Designing a minibinder against sigma-70

A phenylalanine stands out on the helical target surface considered here, with leucines, glutamines and charged side chains for neighbours. The target is RNA polymerase subunit sigma-70 from Paraglaciecola, and the binder is an 80-residue helical minibinder. All structures and binding outcomes below are computed predictions rather than measurements.

Target sequence: MQQVELDMLVIRAQQGDEPALLLLFEHYQPALLQFAYRLLGEHSAAQDAVQNAWLKTLKNLRALHNPAVFKSWIYRALRWSATDLLRQLHIQQQRSSELAVDEVESENSVAHDSLTAALKGLPEDEYLAVYLFYFTQLSLVEIALVQEVPVGTVKTRLFRAKAKLKVTLENDHEY

Starting binder: MPDDDDDEEDELEIEMYFELFAEALRPIMRRLRRSGGDDDDDDEDDPEFQALLRKLRRIMRRLNPRMARRRARRRRRRRR

At the start, binder helix 1 lies along target Glu18, Leu21, Leu22 and Phe25, while helix 3 reaches Phe25, Gln29, Gln51 and their neighbours. Each trial mutates the best binder so far, called the incumbent, and is judged against it.

Q: If p.Leu25Arg were adopted, would it be worth keeping?

A: No, predicted binding declines. Binder Leu25, in helix 1, rests against target Leu21, and with arginine the binder cannot be placed reliably. A charged group presumably suits this hydrophobic spot poorly. Leucine stays.

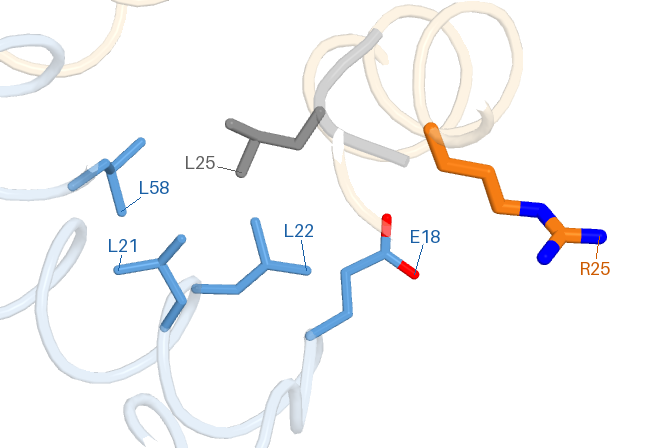
Binder p.Leu25Arg overlaid on the earlier pose, with the old side chain gray, the new one orange, and target Glu18, Leu21, Leu22 and Leu58 blue. The close-ups each come from a single predicted structure, whose polar contacts are dashed; the description keeps to bonds found in a majority of the models.

Q: Is the p.Leu56Val variant likely to gain or lose affinity?

A: Likely neither; predicted affinity holds. Binder Leu56, in helix 3, only grazes target Leu55, and the shorter valine has no lasting partner. Nearby, a backbone hydrogen bond to target Gln51 and contact with target Gln47 disappear without evident cost. The incumbent stands.

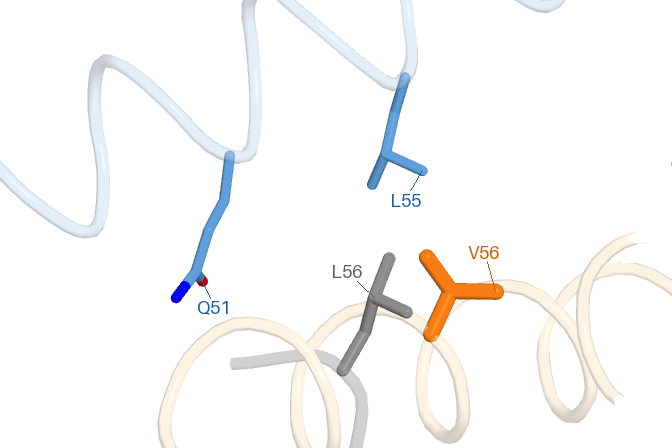
Binder p.Leu56Val beside target Gln51 and Leu55.

Q: Could p.Arg71Met boost the binder's hold on the target?

A: No, binding is expected to stay level. Binder Arg71, in helix 3, touches target Pro30 and Ala31 and hydrogen-bonds to target Gln34. Methionine retains only the proline contact, which suggests that the others add little. The mutation is not kept.

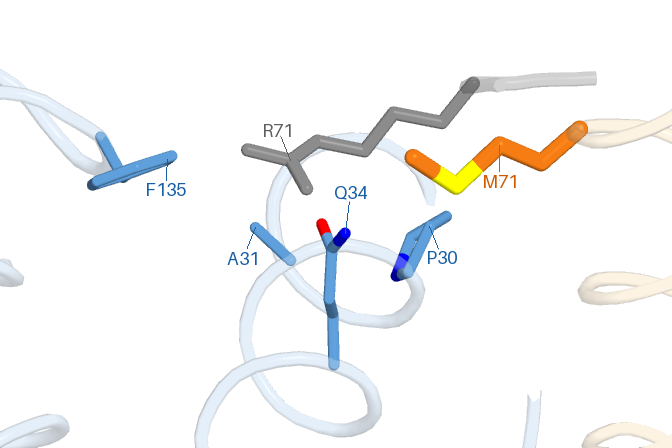
Binder p.Arg71Met with target Pro30, Ala31, Gln34 and Phe135.

Q: Would p.Arg26Ser be worth keeping for binding purposes?

A: Yes, predicted binding improves, and this variant becomes the incumbent. In helix 1, binder Arg26 lies against target Glu18 and forms a salt bridge with it, whereas serine offers a hydrogen bond. Elsewhere, binder Phe18 reaches target Leu22, and binder Arg61 pairs with target Asp48. A compact polar residue may let the helices settle better than a long charged one does.

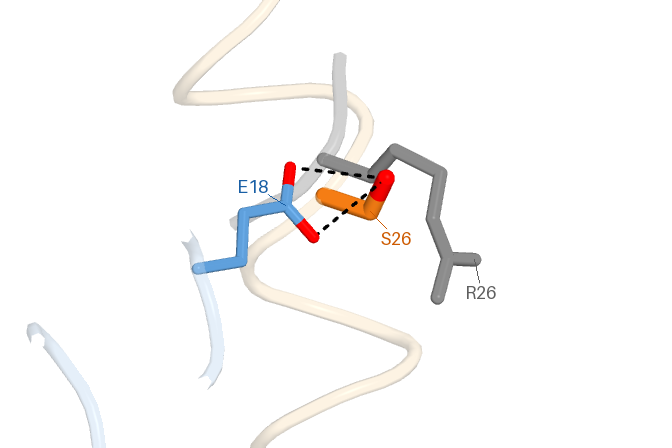
Binder p.Arg26Ser beside target Glu18.

Q: Is p.Ala22Leu likely to raise or lower affinity?

A: It is predicted to raise affinity greatly, and it is carried forward. Binder Ala22, in helix 1, touches only the target's Leu22. Leucine keeps that contact and extends to target Glu18, although binder Phe18 leaves target Phe25. The larger hydrophobic side chain probably fills space that alanine leaves empty.

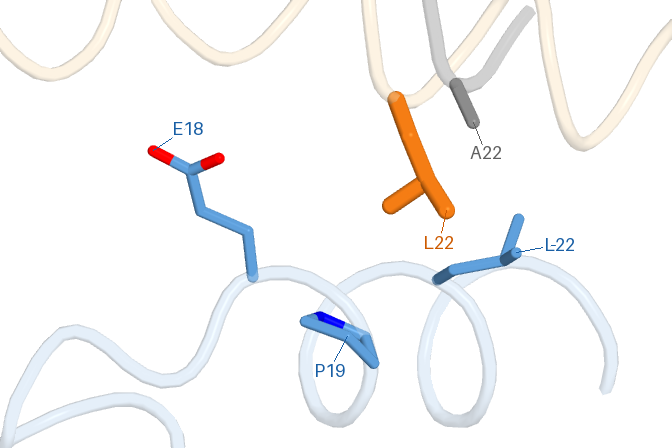
Binder p.Ala22Leu with target Glu18, Pro19 and Leu22.

Q: Could p.Phe18Ile, p.Ser26His, p.Leu32Glu and p.Asp40Thr together boost binding?

A: No, modelled binding falls sharply, and the incumbent stands. Beforehand, binder Phe18 meets target Leu22 and Glu26, binder Ser26 bonds to target Glu18, binder Leu32 covers target Leu58 and Lys59, and binder Asp40 touches that lysine. Afterwards, no dependable bound arrangement emerges. Losing the ring or putting a charge beside target Leu58 could hurt, but no single mutation can be blamed.

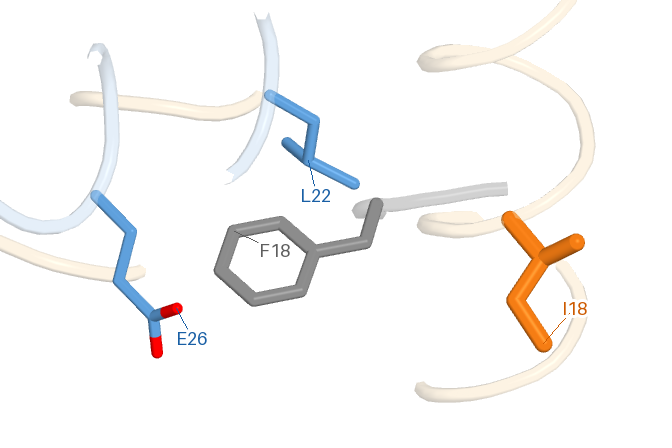
Binder p.Phe18Ile overlaid on the earlier pose, with target Leu22 and Glu26.

Q: If p.Phe21Tyr were adopted, would it deserve to stay?

A: No, predicted binding declines steeply. Binder Phe21, in helix 1, sits against target Leu22 and Phe25, while the tyrosine variant has no convincing placement. Tyrosine adds only a hydroxyl, so this nonpolar patch may lack either room or a hydrogen-bond partner for it.

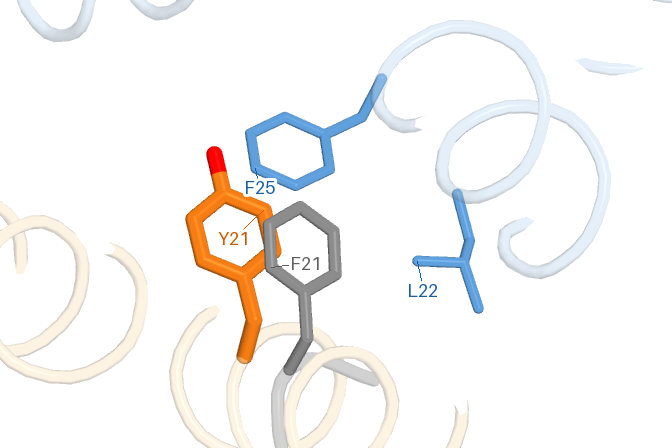
Binder p.Phe21Tyr overlaid on the earlier pose, with target Leu22 and Phe25.

Q: Should the p.Asp40Val variant gain or lose affinity?

A: Probably neither; computed affinity holds. Binder Asp40, in helix 2, leans on target Lys59, and valine does the same. The negative charge apparently contributes little from this position. Aspartate remains.

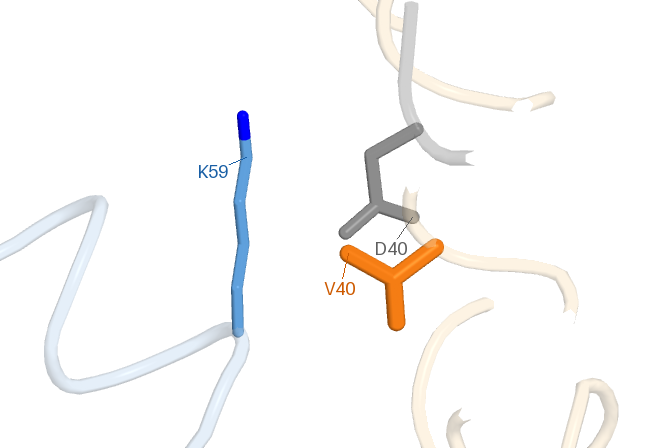
Binder p.Asp40Val beside target Lys59.

Q: Could combining p.Asp42Glu, p.Glu44Asp, p.Leu53Val and p.Arg71Gln strengthen binding?

A: Yes, predicted binding improves, and all four enter the incumbent. In binder helix 2, position 42 remains unengaged, while Asp44 forms a salt bridge to target Lys59 that glutamate did not. In binder helix 3, Val53 stays against target Leu55 but gives up a backbone hydrogen bond to target Gln51, and binder Gln71 still touches target Pro30.

Binder Arg57 also trades its salt bridge with target Asp48 for hydrogen bonds to target Gln51 and Asn52, and binder Met60 reaches target Trp54. The new charge pair and these rearrangements may both help, but the credit belongs to the set.

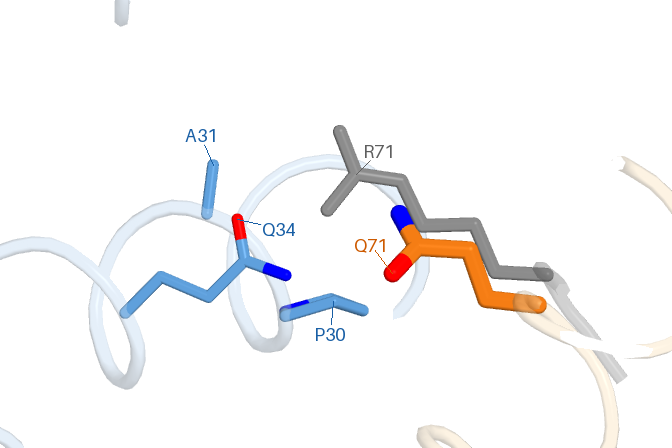
Binder p.Arg71Gln with target Pro30, Ala31 and Gln34.

Q: Would p.Leu63Phe be worth adopting?

A: No, modelled binding is far weaker. Binder Leu63, in helix 3, nestles against target Phe25, and with phenylalanine the binder's placement becomes uncertain. Both residues are hydrophobic, so the likely problem is a rigid ring too bulky for the space.

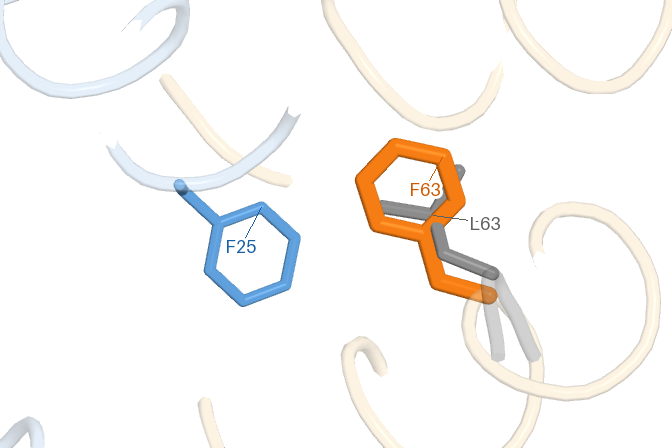
Binder p.Leu63Phe beside target Phe25.

Q: Is the p.Phe21Gln variant likely to gain or lose affinity?

A: It is predicted to lose a great deal, so phenylalanine stays. Glutamine removes the binder ring that lies on target Leu22 and Phe25, and no trustworthy complex results. Taken with the tyrosine trial, this suggests that the patch rejects polar groups, with or without a ring.

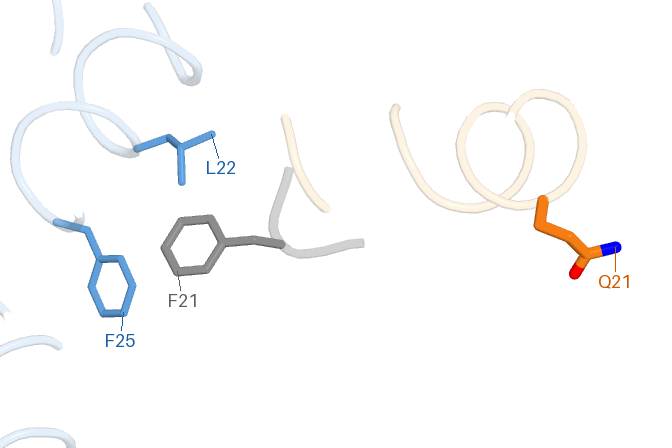
Binder p.Phe21Gln overlaid on the earlier pose, with target Leu22 and Phe25.

Q: Could p.Arg78Ala boost affinity for the target?

A: No, predicted binding stays level. Binder position 78, near the end of helix 3, makes no persistent target contact as arginine or alanine, which probably explains the indifference. The incumbent is unchanged.

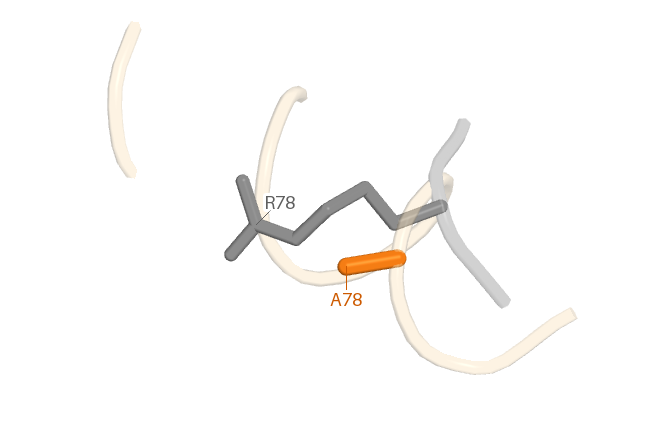
Binder p.Arg78Ala, with no target residue close enough to draw.

Q: If p.Met60Ile were adopted, would it be worth keeping?

A: Not especially; computed binding barely changes. Binder Met60, in helix 3, touches target Phe25, Gln51 and Trp54. Isoleucine loses the tryptophan contact, and binder Leu63 and Met67 slip off target Phe25 and Pro30 respectively. The contacts do not show why this costs so little, though isoleucine preserves the hydrophobic character. Methionine stays.

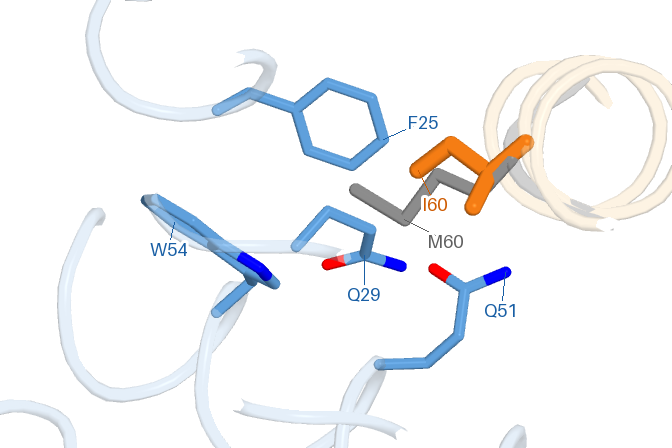
Binder p.Met60Ile with target Phe25, Gln29, Gln51 and Trp54.

Q: Is p.Leu12Arg likely to raise or lower affinity?

A: Likely neither; affinity is expected to hold. Neither side chain at this early position of binder helix 1 consistently reaches the target, so the new charge presumably stays in solvent. The incumbent stands.

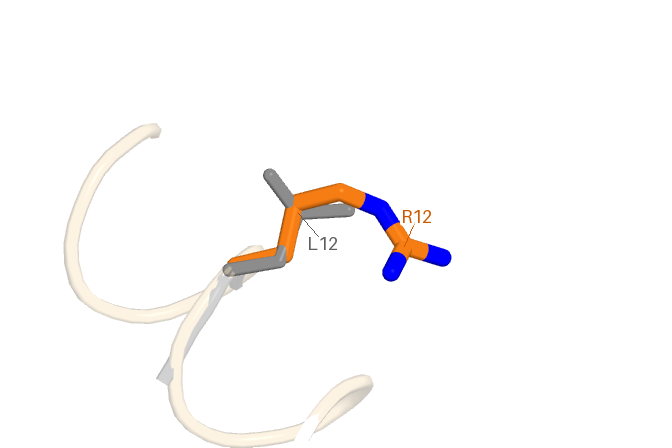
Binder p.Leu12Arg, with no target residue near enough to show.

Q: Could p.Leu25Phe tighten binding?

A: No, it reduces predicted binding and is dropped. Binder Leu25 now lies against target Glu18 and Leu21. Phenylalanine keeps target Leu21 but leaves Glu18 for target Leu55 and Leu58. Meanwhile, binder Leu22 loses target Pro19, binder Asp44 loses its salt bridge, and binder Arg57 loses a hydrogen bond to target Gln51. The ring may win its new contacts by displacing the rest of the interface.

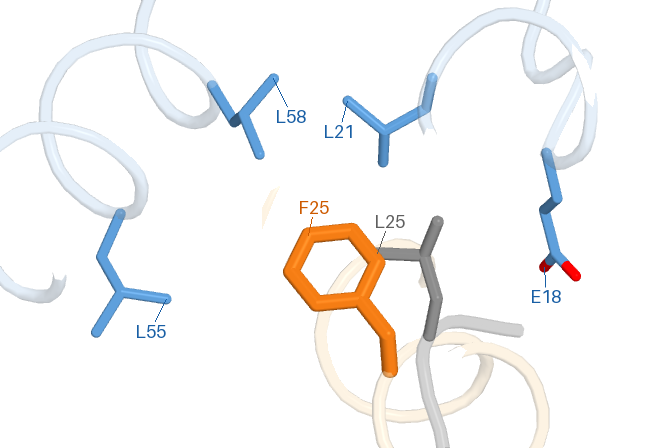
Binder p.Leu25Phe with target Glu18, Leu21, Leu55 and Leu58.

Q: Would p.Phe18Leu, p.Leu22Glu, p.Met29Leu and p.Asn64Asp be worth keeping as a set?

A: No, predicted binding declines greatly. Binder Leu18 keeps target Leu22 but loses target Glu26. Binder Glu22 also keeps target Leu22, but loses target Pro19 and brings a negative charge close to target Glu18. Binder Leu29 adds contact with target Leu58, and binder Asp64 preserves the hydrogen bonds to target Gln29 and Gln47. Repulsion between the glutamates is a plausible cause, although this trial does not isolate it.

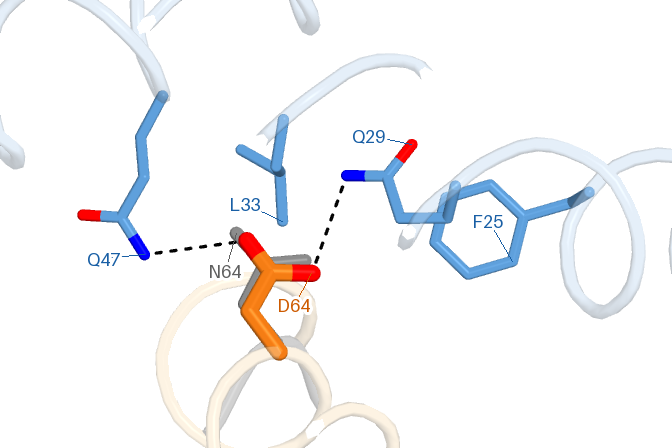
Binder p.Asn64Asp with target Phe25, Gln29, Leu33 and Gln47.

Q: Should the p.Leu22Ala variant gain or lose affinity?

A: It is predicted to lose heavily, so leucine stays. Binder Leu22 spans target Glu18, Pro19 and Leu22, whereas alanine reaches only the last. Binder Leu25 also leaves target Glu18, and binder Arg57 loses hydrogen bonds to target Gln51 and Asn52. Restored contacts, such as binder Phe18 on target Phe25, evidently do not compensate. The reversal supports the inference that leucine fills useful space.

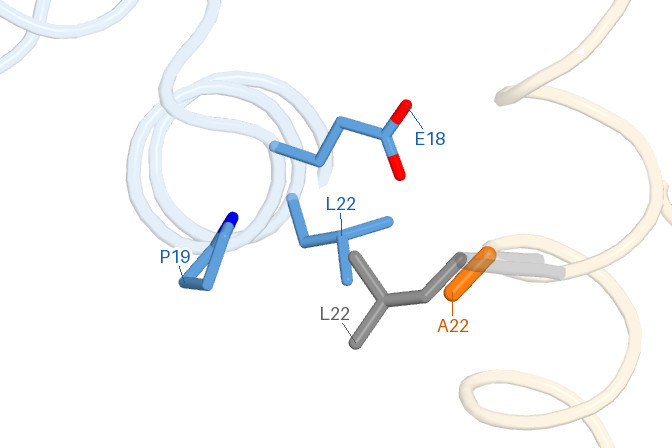
Binder p.Leu22Ala with target Glu18, Pro19 and Leu22.

The best design overall carries p.Ala22Leu, p.Arg26Ser, p.Asp42Glu, p.Glu44Asp, p.Leu53Val and p.Arg71Gln. It is predicted to bind far better than the starting design, and its interface is modelled with confidence.

Final binder: MPDDDDDEEDELEIEMYFELFLEALSPIMRRLRRSGGDDDDEDDDDPEFQALVRKLRRIMRRLNPRMARRQARRRRRRRR

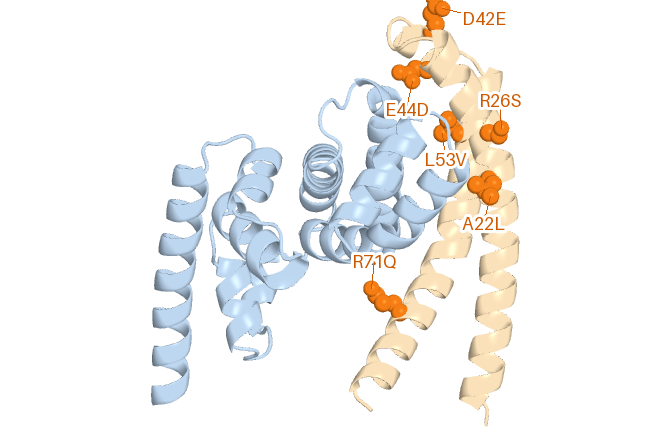
The whole final complex, with the target pale blue, the binder pale orange, and side chains that differ from the start as orange spheres.

The predictions favor a closely fitted hydrophobic face over the target stretch from Glu18 to Phe25. On the binder, that means phenylalanine at 21 and leucine at 22, 25 and 63, with a small polar serine at 26 facing target Glu18. Binder position 60 accepts methionine or isoleucine.

Around this core, the favored design pairs binder Asp44 with target Lys59, Arg61 with target Asp48, and Arg70 with target Glu26, while binder Arg57 and Asn64 hydrogen-bond to target amides. None of these polar contacts is tested alone. The single mutations at binder positions 12, 40, 56, 71 and 78 make little predicted difference.

The predictions argue against polar groups at binder position 21, arginine at 25, bulky rings at 25 or 63, and alanine at 22. More tentatively, they also disfavor a negative charge next to target Glu18.